Designing an antibody Fv against a DUF5133 domain-containing protein

The target is a DUF5133 domain-containing protein from Streptantibioticus silvisoli: MLQPRPTILRGLVQRFEDRRAAYSATGTAETRQQMNDAAYTLCVTTGTRDIDTALMIARRLISLTPAPTPTAEPEPDPTPA

The starting antibody, numbered sequentially along each chain: VH: EVQLVESGGGVVQPGRSLRLSCAASEFTFSSHIMHWVRQAPGKGLEWVALISYDGSNQYYADSVKGRFTISRDNSKNTLYLQMNSLRAEDTAVYYCARDHVDLYIGEEQKEVWGQGTTVTVSS VL: EIVMTQSPAFMSATPGDKVNISCKASQDVSKYVNWYQQKPGEAAIFIIQEASKRVPGISPRFSGSGYGTDFTLTINNIESEDAAYYFCLQESKSPRTFGGGTKVEIK

In silico complex, binder last:
Amino acid sequence: MLQPRPTILRGLVQRFEDRRAAYSATGTAETRQQMNDAAYTLCVTTGTRDIDTALMIARRLISLTPAPTPTAEPEPDPTPA
Amino acid sequence: EVQLVESGGGVVQPGRSLRLSCAASEFTFSSHIMHWVRQAPGKGLEWVALISYDGSNQYYADSVKGRFTISRDNSKNTLYLQMNSLRAEDTAVYYCARDHVDLYIGEEQKEVWGQGTTVTVSS
Amino acid sequence: EIVMTQSPAFMSATPGDKVNISCKASQDVSKYVNWYQQKPGEAAIFIIQEASKRVPGISPRFSGSGYGTDFTLTINNIESEDAAYYFCLQESKSPRTFGGGTKVEIK
């Protein structure tokens, strides 16, 4: 069973939030459809049936995976003399 | 269960004002576009006004523009309609409504209407 | 505002008939027309979304078609329980606007 990567989840959450803002700003069916499509993708990706649960799970998974830290230094190169 | 409860209707004379309220519960009110719809006795439906989720944008039917103001208080989960310069043709049942969205796999989040509040404008 | 013109305003049908209700927009509204049914004394119910998508739970006797400015609601094998007012609504542009309604009676 594969879990979605945090970078994918961050992108999906941002896309949903952007589309929701566009729907709120215009109140049109086209922007509503775009918001619904983004919500559907997030629900499928998180294995959930509603956007509230999808957002909760996505945000939790993002928070459990810390931002990448420099944990591996490049192998030191021999310096030519 | 999602609930919308309108109040503030009544009988008023032409030229007077009324303020309608709609109390929302059992959903995240601040996340939804809200609107008012009215239906005059024996007549069809008329969309009246819509407000964005943060209150920053409002749209009105031409029949009420300049006389009605839609507003919301997200801290109180309440939608409002201020109706000024009322006319006989404003007589109707006024419904508070949450806009239809399809935010769930295999489900639609229902368009939710309140029970309505009656406004009668007569001399 | 976009004007939505429904026709006919009134019609009478016999059980088993196929009934068409027209809705014409004054401007292009793409596919963004909904249909509602309102039975006497009841709240309106949502039956067709985006011109042709039947709302879950609505009888397959109802169908919709159209794009742009001309839209049709079709009721196949009409039944006595279908006697109602039917309204179209455009949601393509703000403000949203309803058609004037079509009253359908069953003989």

Every structure and binding outcome here comes from computation rather than experiment.

What does heavy-chain Ser31→Asn/Asp102→Ser do? Ser31 in CDR-H1 makes a backbone hydrogen bond with target Arg20, and Asp102 in CDR-H3 grazes target Asn36. Predicted affinity holds steady, and the starting design remains the current lead. Asn31 rests against target Asp50 instead, while Ser102 finds no lasting partner, so these small polar replacements seem to add little.

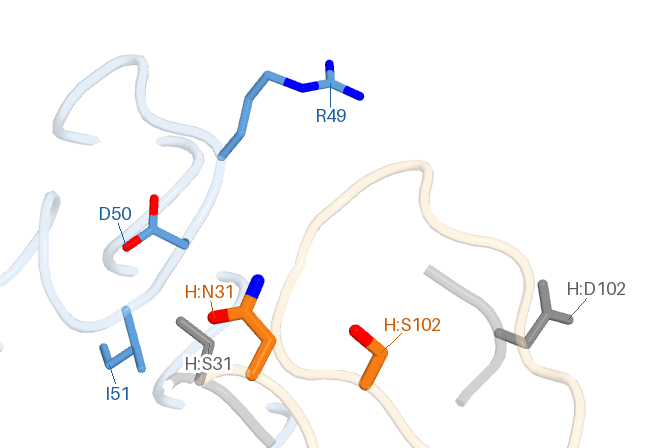
Heavy-chain Ser31→Asn/Asp102→Ser near target Arg49, Asp50 and Ile51, with old side chains gray, new ones orange and target residues blue. These views use one predicted model apiece and draw its polar contacts as dashes; the description keeps to bonds found in a majority of the models.

How does heavy-chain Leu103→Tyr with light-chain Glu91→His fare? Leu103 in CDR-H3 nestles against target Met35, Asn36 and Ile51. Glu91 in CDR-L3 forms a salt bridge with target Arg32 and a backbone hydrogen bond with Ala29. Predicted affinity falls. The mutant cannot be placed reliably, but losing the charge pair or crowding the leucine's site could be responsible.

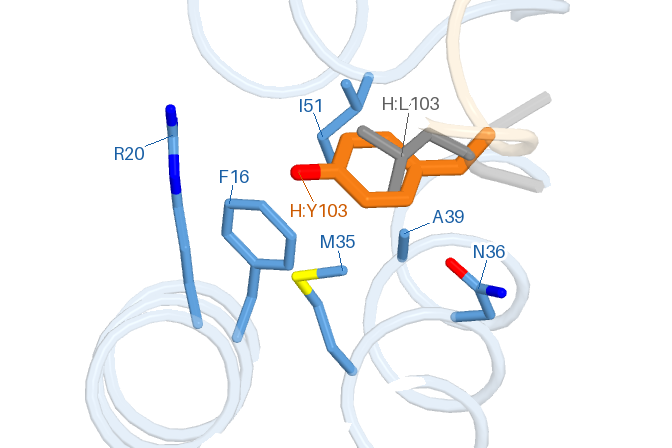
Heavy-chain Leu103→Tyr among target Phe16, Arg20, Met35, Asn36, Ala39 and Ile51.

What follows from light-chain Tyr32→Lys/Ser92→Asp? Tyr32 in CDR-L1 lies against target Ala29 and Glu30, and Ser92 in CDR-L3 brushes target Thr28. The modelled interface deteriorates, leaving the binding position uncertain. Lysine might pair with Glu30, but it lacks a ring's broad surface, and the new aspartate may sit poorly near that acidic residue.

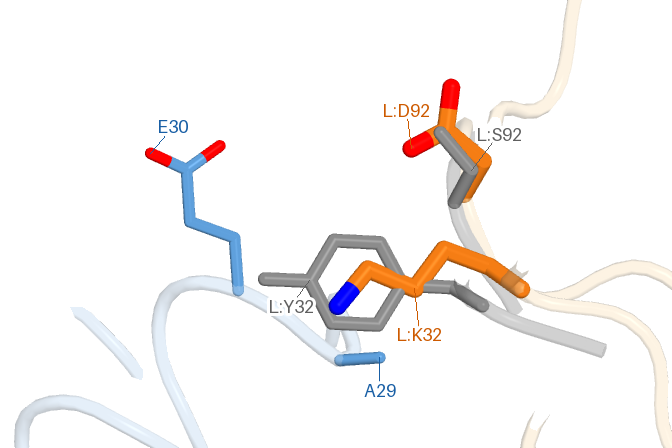
Light-chain Tyr32→Lys/Ser92→Asp beside target Ala29 and Glu30.

What about heavy-chain Leu50→Ile/Ile105→Pro? Leu50 in CDR-H2 skims target Gly27, while Ile105 in CDR-H3 shares a backbone hydrogen bond with target Arg49. Predicted affinity is about the same, and the lead stays. The antibody shifts, Ile50 grazes target Tyr23, and Pro105 has no steady contact. Contacts with target Ser24, Ala25 and Glu30 are lost, perhaps offset by a new hydrogen bond from light-chain Arg96 to Tyr23.

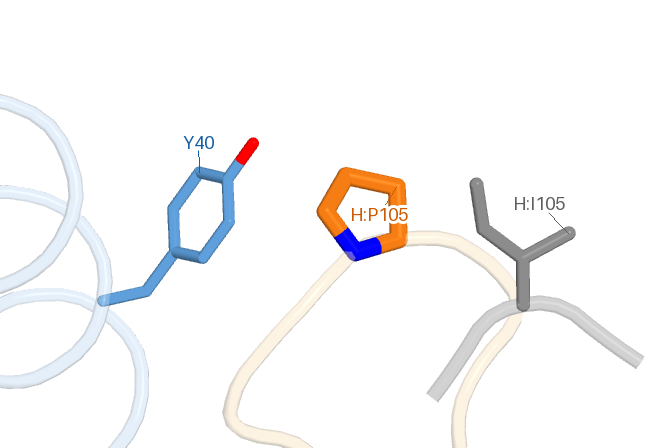
Heavy-chain Ile105→Pro near target Tyr40, with the old binder laid onto the new pose.

Where does heavy-chain Asn57→Tyr/His100→Asn take the design? Asn57 in CDR-H2 lightly touches target Ala25, as His100 in CDR-H3 does target Tyr23 and Arg32. The modelled interface is little changed, so neither edit is kept. Tyr57 covers target Ser24 and Ala25, and Asn100 only grazes Arg32. Light-chain Arg96 loses its hydrogen bond to target Gly27, possibly cancelling the added packing.

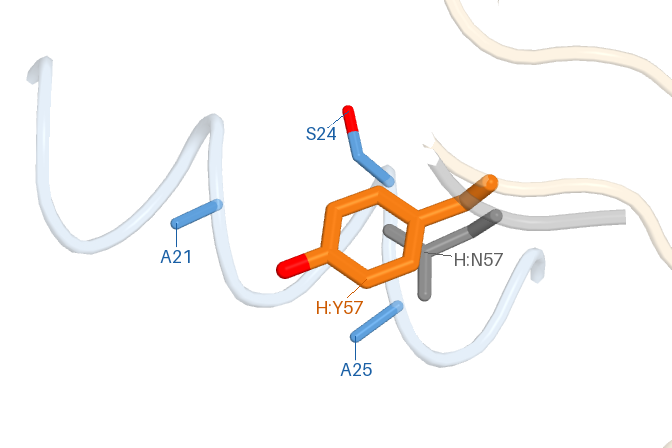
Heavy-chain Asn57→Tyr beside target Ala21, Ser24 and Ala25.

What happens with heavy-chain Ile33→Asn and light-chain Glu91→Tyr/Arg96→Ala? Ile33 in CDR-H1 leans on target Tyr23 and Ser24, and Glu91 pairs with target Arg32. Arg96 in CDR-L3 hydrogen-bonds to the backbone of target Gly27, though it lies near the like-charged Arg32. Predicted affinity falls, and no dependable binding position emerges. Any relief from repulsion is probably outweighed by the loss of packing and polar anchors.

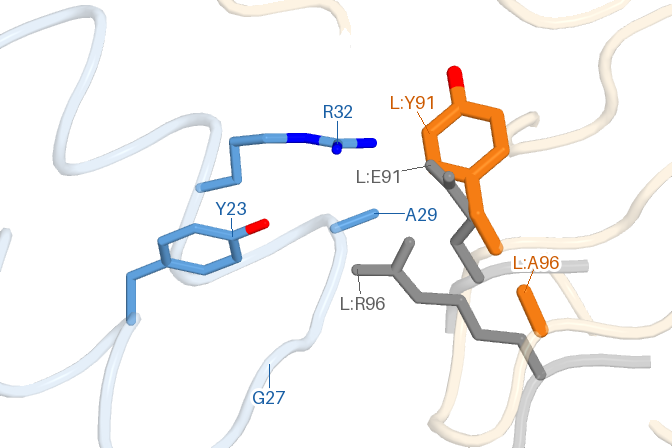
Light-chain Glu91→Tyr/Arg96→Ala with target Tyr23, Gly27, Ala29 and Arg32.

And light-chain Glu91→Tyr/Ser94→His? Glu91 holds target Ala29 and Arg32, while Ser94 in CDR-L3 hydrogen-bonds to the backbone of target Thr26. The modelled interface deteriorates. The mutant's contacts are uncertain, but rings may fit badly against this turn between target helices, and tyrosine cannot replace the negative charge.

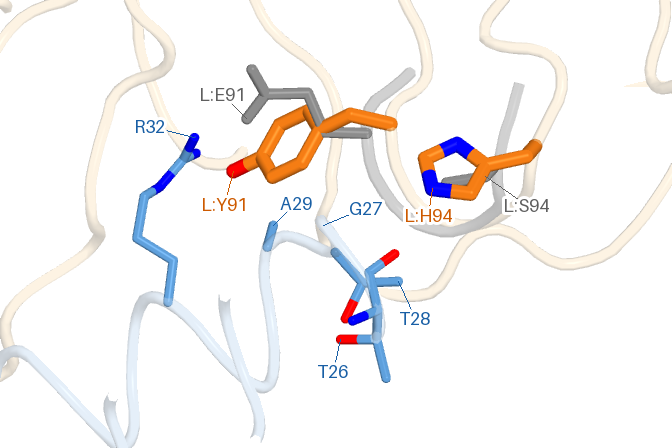
Light-chain Glu91→Tyr/Ser94→His laid onto the earlier pose, with target Thr26, Gly27, Thr28, Ala29 and Arg32.

What comes of heavy-chain Tyr53→Leu/His100→Tyr? Tyr53 in CDR-H2 rests against target Ser24 and makes a backbone hydrogen bond with it, and His100 skims target Tyr23 and Arg32. Predicted affinity rises, making this mutant the current lead. Leu53 keeps the Ser24 contacts and also reaches target Arg20. Tyr100 lies against Arg32 and hydrogen-bonds to it, and light-chain Lys31 gains a hydrogen bond to target Gln33. Tyrosine's longer reach may engage the arginine better than histidine or asparagine, though either edit could account for the gain.

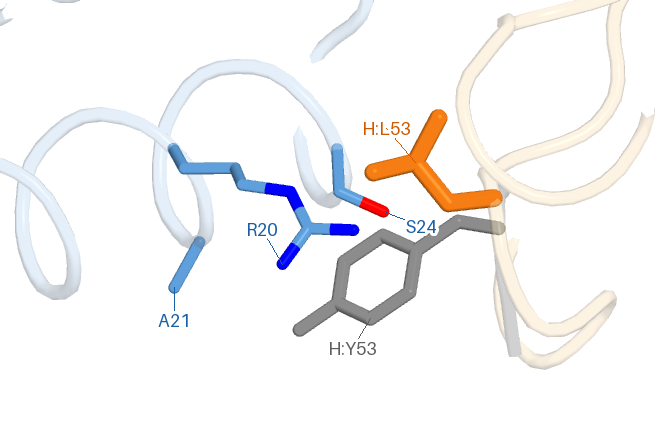
Heavy-chain Tyr53→Leu beside target Arg20, Ala21 and Ser24.

How does the lead respond to heavy-chain Asp102→Phe with light-chain Tyr32→Trp? Asp102 now touches target Asn36 and makes a backbone hydrogen bond with it. Tyr32 covers target Ala29 and Glu30 and hydrogen-bonds to Gln33. The modelled interface improves, and both edits are carried forward. Phe102 keeps the Asn36 contacts and spreads across target Ala39, Tyr40 and Cys43, a largely nonpolar helix face that aspartate and serine left uncovered. Trp32 lies over Ala29, Glu30 and Gln33, although the hydrogen bonds to Gln33, including light-chain Lys31's, disappear. Broader packing by one or both rings probably pays for that loss.

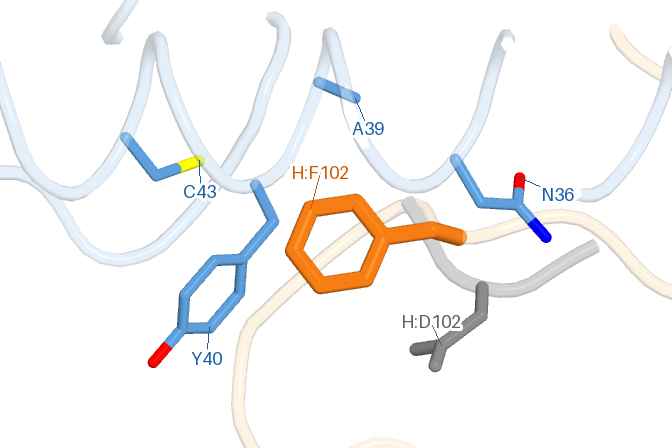
Heavy-chain Asp102→Phe with target Asn36, Ala39, Tyr40 and Cys43.

What is the effect of heavy-chain Ile105→Leu with light-chain Glu50→Asp? Ile105 now contacts target Tyr40, Cys43 and Arg49, with backbone hydrogen bonds to the last. Glu50 in CDR-L2 brushes target Gln33. Predicted affinity hardly moves, and the lead is retained. Asp50 stays peripheral, and Leu105 keeps only its packing against Arg49. As with proline, the lost contacts seem to cost little.

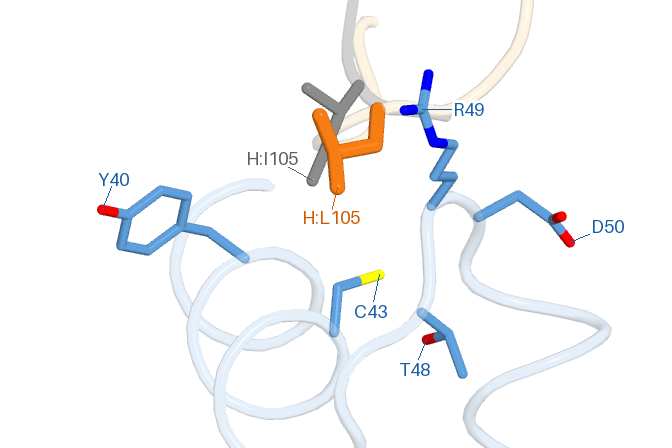
Heavy-chain Ile105→Leu near target Tyr40, Cys43, Thr48, Arg49 and Asp50.

What about heavy-chain Val101→Tyr with light-chain Glu91→His/Ser94→Tyr? Val101 in CDR-H3 sits against target Tyr23 and Met35. Glu91 pairs with target Arg32, and Ser94 hydrogen-bonds to the backbone of target Thr26 and Gly27. Predicted affinity falls sharply, and the mutant has no trustworthy placement. Rings may overcrowd sites suited to compact side chains, and the salt bridge is forfeited too.

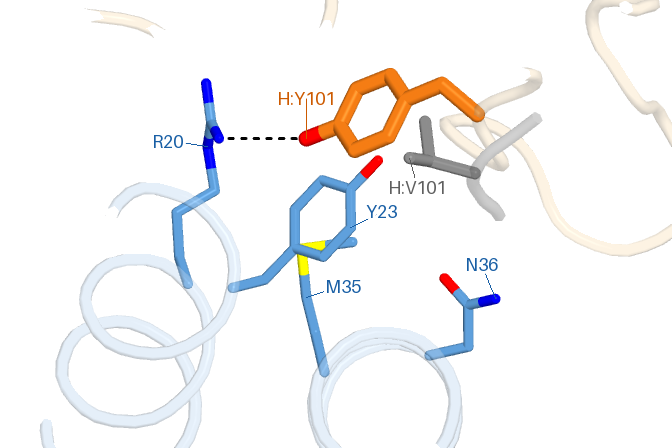
Heavy-chain Val101→Tyr among target Arg20, Tyr23, Met35 and Asn36.

How does heavy-chain Ile33→Ala/Val101→Ser turn out? Both original residues press against target Tyr23, and Val101 also meets Met35. The modelled interface deteriorates greatly. Ala33 still touches Tyr23, but Ser101 trades its packing for a hydrogen bond to target Asn36. In CDR-H2, Leu50 and Leu53 lose hold of target Gly27 and Ser24, while Asn57 and Tyr59 gain hydrogen bonds to the target backbone. These polar gains apparently cannot replace a snug nonpolar fit around Tyr23.

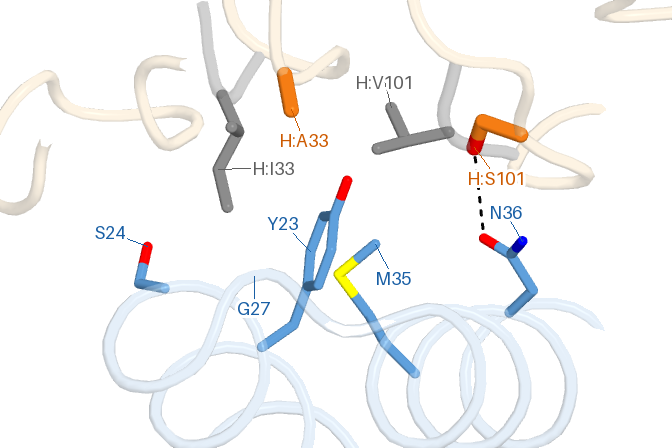
Heavy-chain Ile33→Ala/Val101→Ser with target Tyr23, Ser24, Gly27, Met35 and Asn36.

What does heavy-chain Asp54→Ala with light-chain Arg96→Leu bring? Asp54 in CDR-H2 grazes target Ser24, and Arg96 bonds to the backbone of target Gly27 near Arg32. Predicted affinity falls steeply, with the binding position left in doubt. As in the earlier alanine mutant, the arginine's hydrogen bond may matter more than its repulsion, though the Asp54 edit could also contribute.

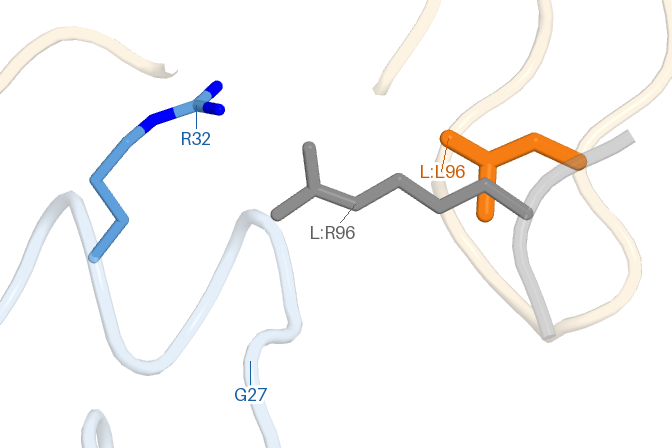
Light-chain Arg96→Leu beside target Gly27 and Arg32.

What results from heavy-chain Ser31→Lys/Ser52→Gly/Tyr104→Asn? Ser31 has no steady partner in the current lead, Ser52 in CDR-H2 touches target Ser24, and Tyr104 in CDR-H3 rests against target Asp50. Predicted affinity rises, and this mutant takes over as lead. Lys31 forms a salt bridge with target Asp52, Gly52 only skims Ser24, and Asn104 stays against Asp50. Heavy-chain Ile33 gains a backbone hydrogen bond with target Tyr23, and Asn57 settles against Ala25. The charge pair, unavailable to serine or asparagine, is a plausible contributor, as is the room glycine leaves.

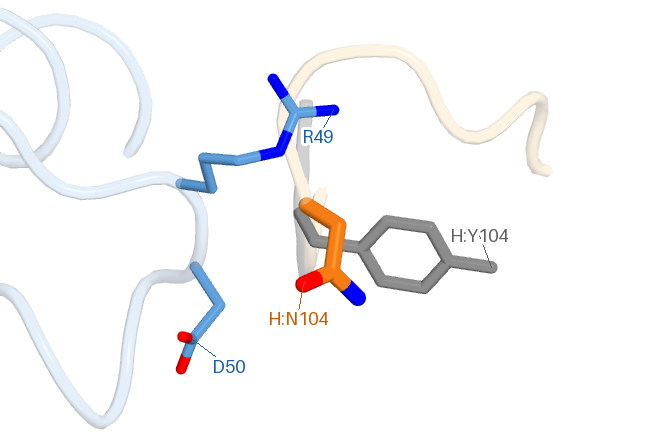
Heavy-chain Tyr104→Asn near target Arg49 and Asp50.

What happens with heavy-chain Leu53→Ser/Asn57→Lys and light-chain Trp32→Tyr? Leu53 spans target Arg20, Tyr23 and Ser24, Asn57 touches target Ala25, and Trp32 covers target Ala29, Glu30 and Gln33. The modelled interface deteriorates badly. Ser53 offers only a hydrogen bond to Ser24, Lys57 still meets Ala25, and Tyr32 regains its hydrogen bond to Gln33. Heavy-chain Ile33 and light-chain Ser94 lose their hydrogen bonds to target Tyr23 and Gly27. Reduced packing at the leucine and tryptophan sites is a likely cause, though the edits cannot be separated.

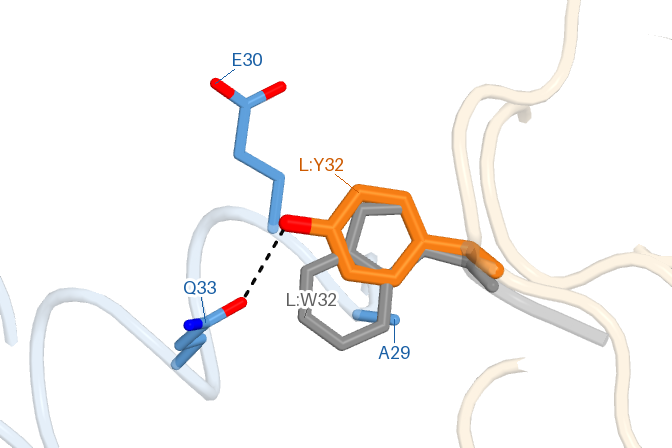
Light-chain Trp32→Tyr with target Ala29, Glu30 and Gln33.

The best design carries heavy-chain Ser31→Lys/Ser52→Gly/Tyr53→Leu/His100→Tyr/Asp102→Phe/Tyr104→Asn and light-chain Tyr32→Trp. It is modelled with confidence, and its predicted affinity is far above the starting antibody's.

Its sequence: VH: EVQLVESGGGVVQPGRSLRLSCAASEFTFSKHIMHWVRQAPGKGLEWVALIGLDGSNQYYADSVKGRFTISRDNSKNTLYLQMNSLRAEDTAVYYCARDYVFLNIGEEQKEVWGQGTTVTVSS VL: EIVMTQSPAFMSATPGDKVNISCKASQDVSKWVNWYQQKPGEAAIFIIQEASKRVPGISPRFSGSGYGTDFTLTINNIESEDAAYYFCLQESKSPRTFGGGTKVEIK

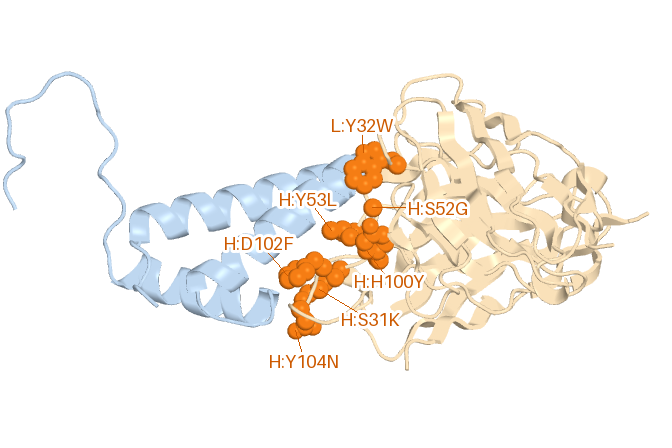
The whole final complex, with the target pale blue, the binder pale orange and side chains that differ from the start as orange spheres.

The predictions favor nonpolar side chains around target Tyr23, supplied by heavy-chain Ile33, Leu53 and Val101. They favor aromatic rings at heavy-chain position 102 over target Ala39, Tyr40 and Cys43, at heavy-chain 100 beside target Arg32, and at light-chain 32 over target Ala29, Glu30 and Gln33. Charges appear useful where they have partners: light-chain Glu91 and heavy-chain Asp99 with target Arg32, and heavy-chain Lys31 with target Asp52. Light-chain Ser94 and Arg96 provide hydrogen-bond donors for the target's Thr26–Gly27 backbone, while heavy-chain 105 appears more forgiving.

Because edits always came in groups, each preference is an inference. The predictions argue against rings at light-chain 91 and 94 or heavy-chain 101 and 103, against removing light-chain Arg96, and against trading the packing around target Tyr23 for small or polar side chains.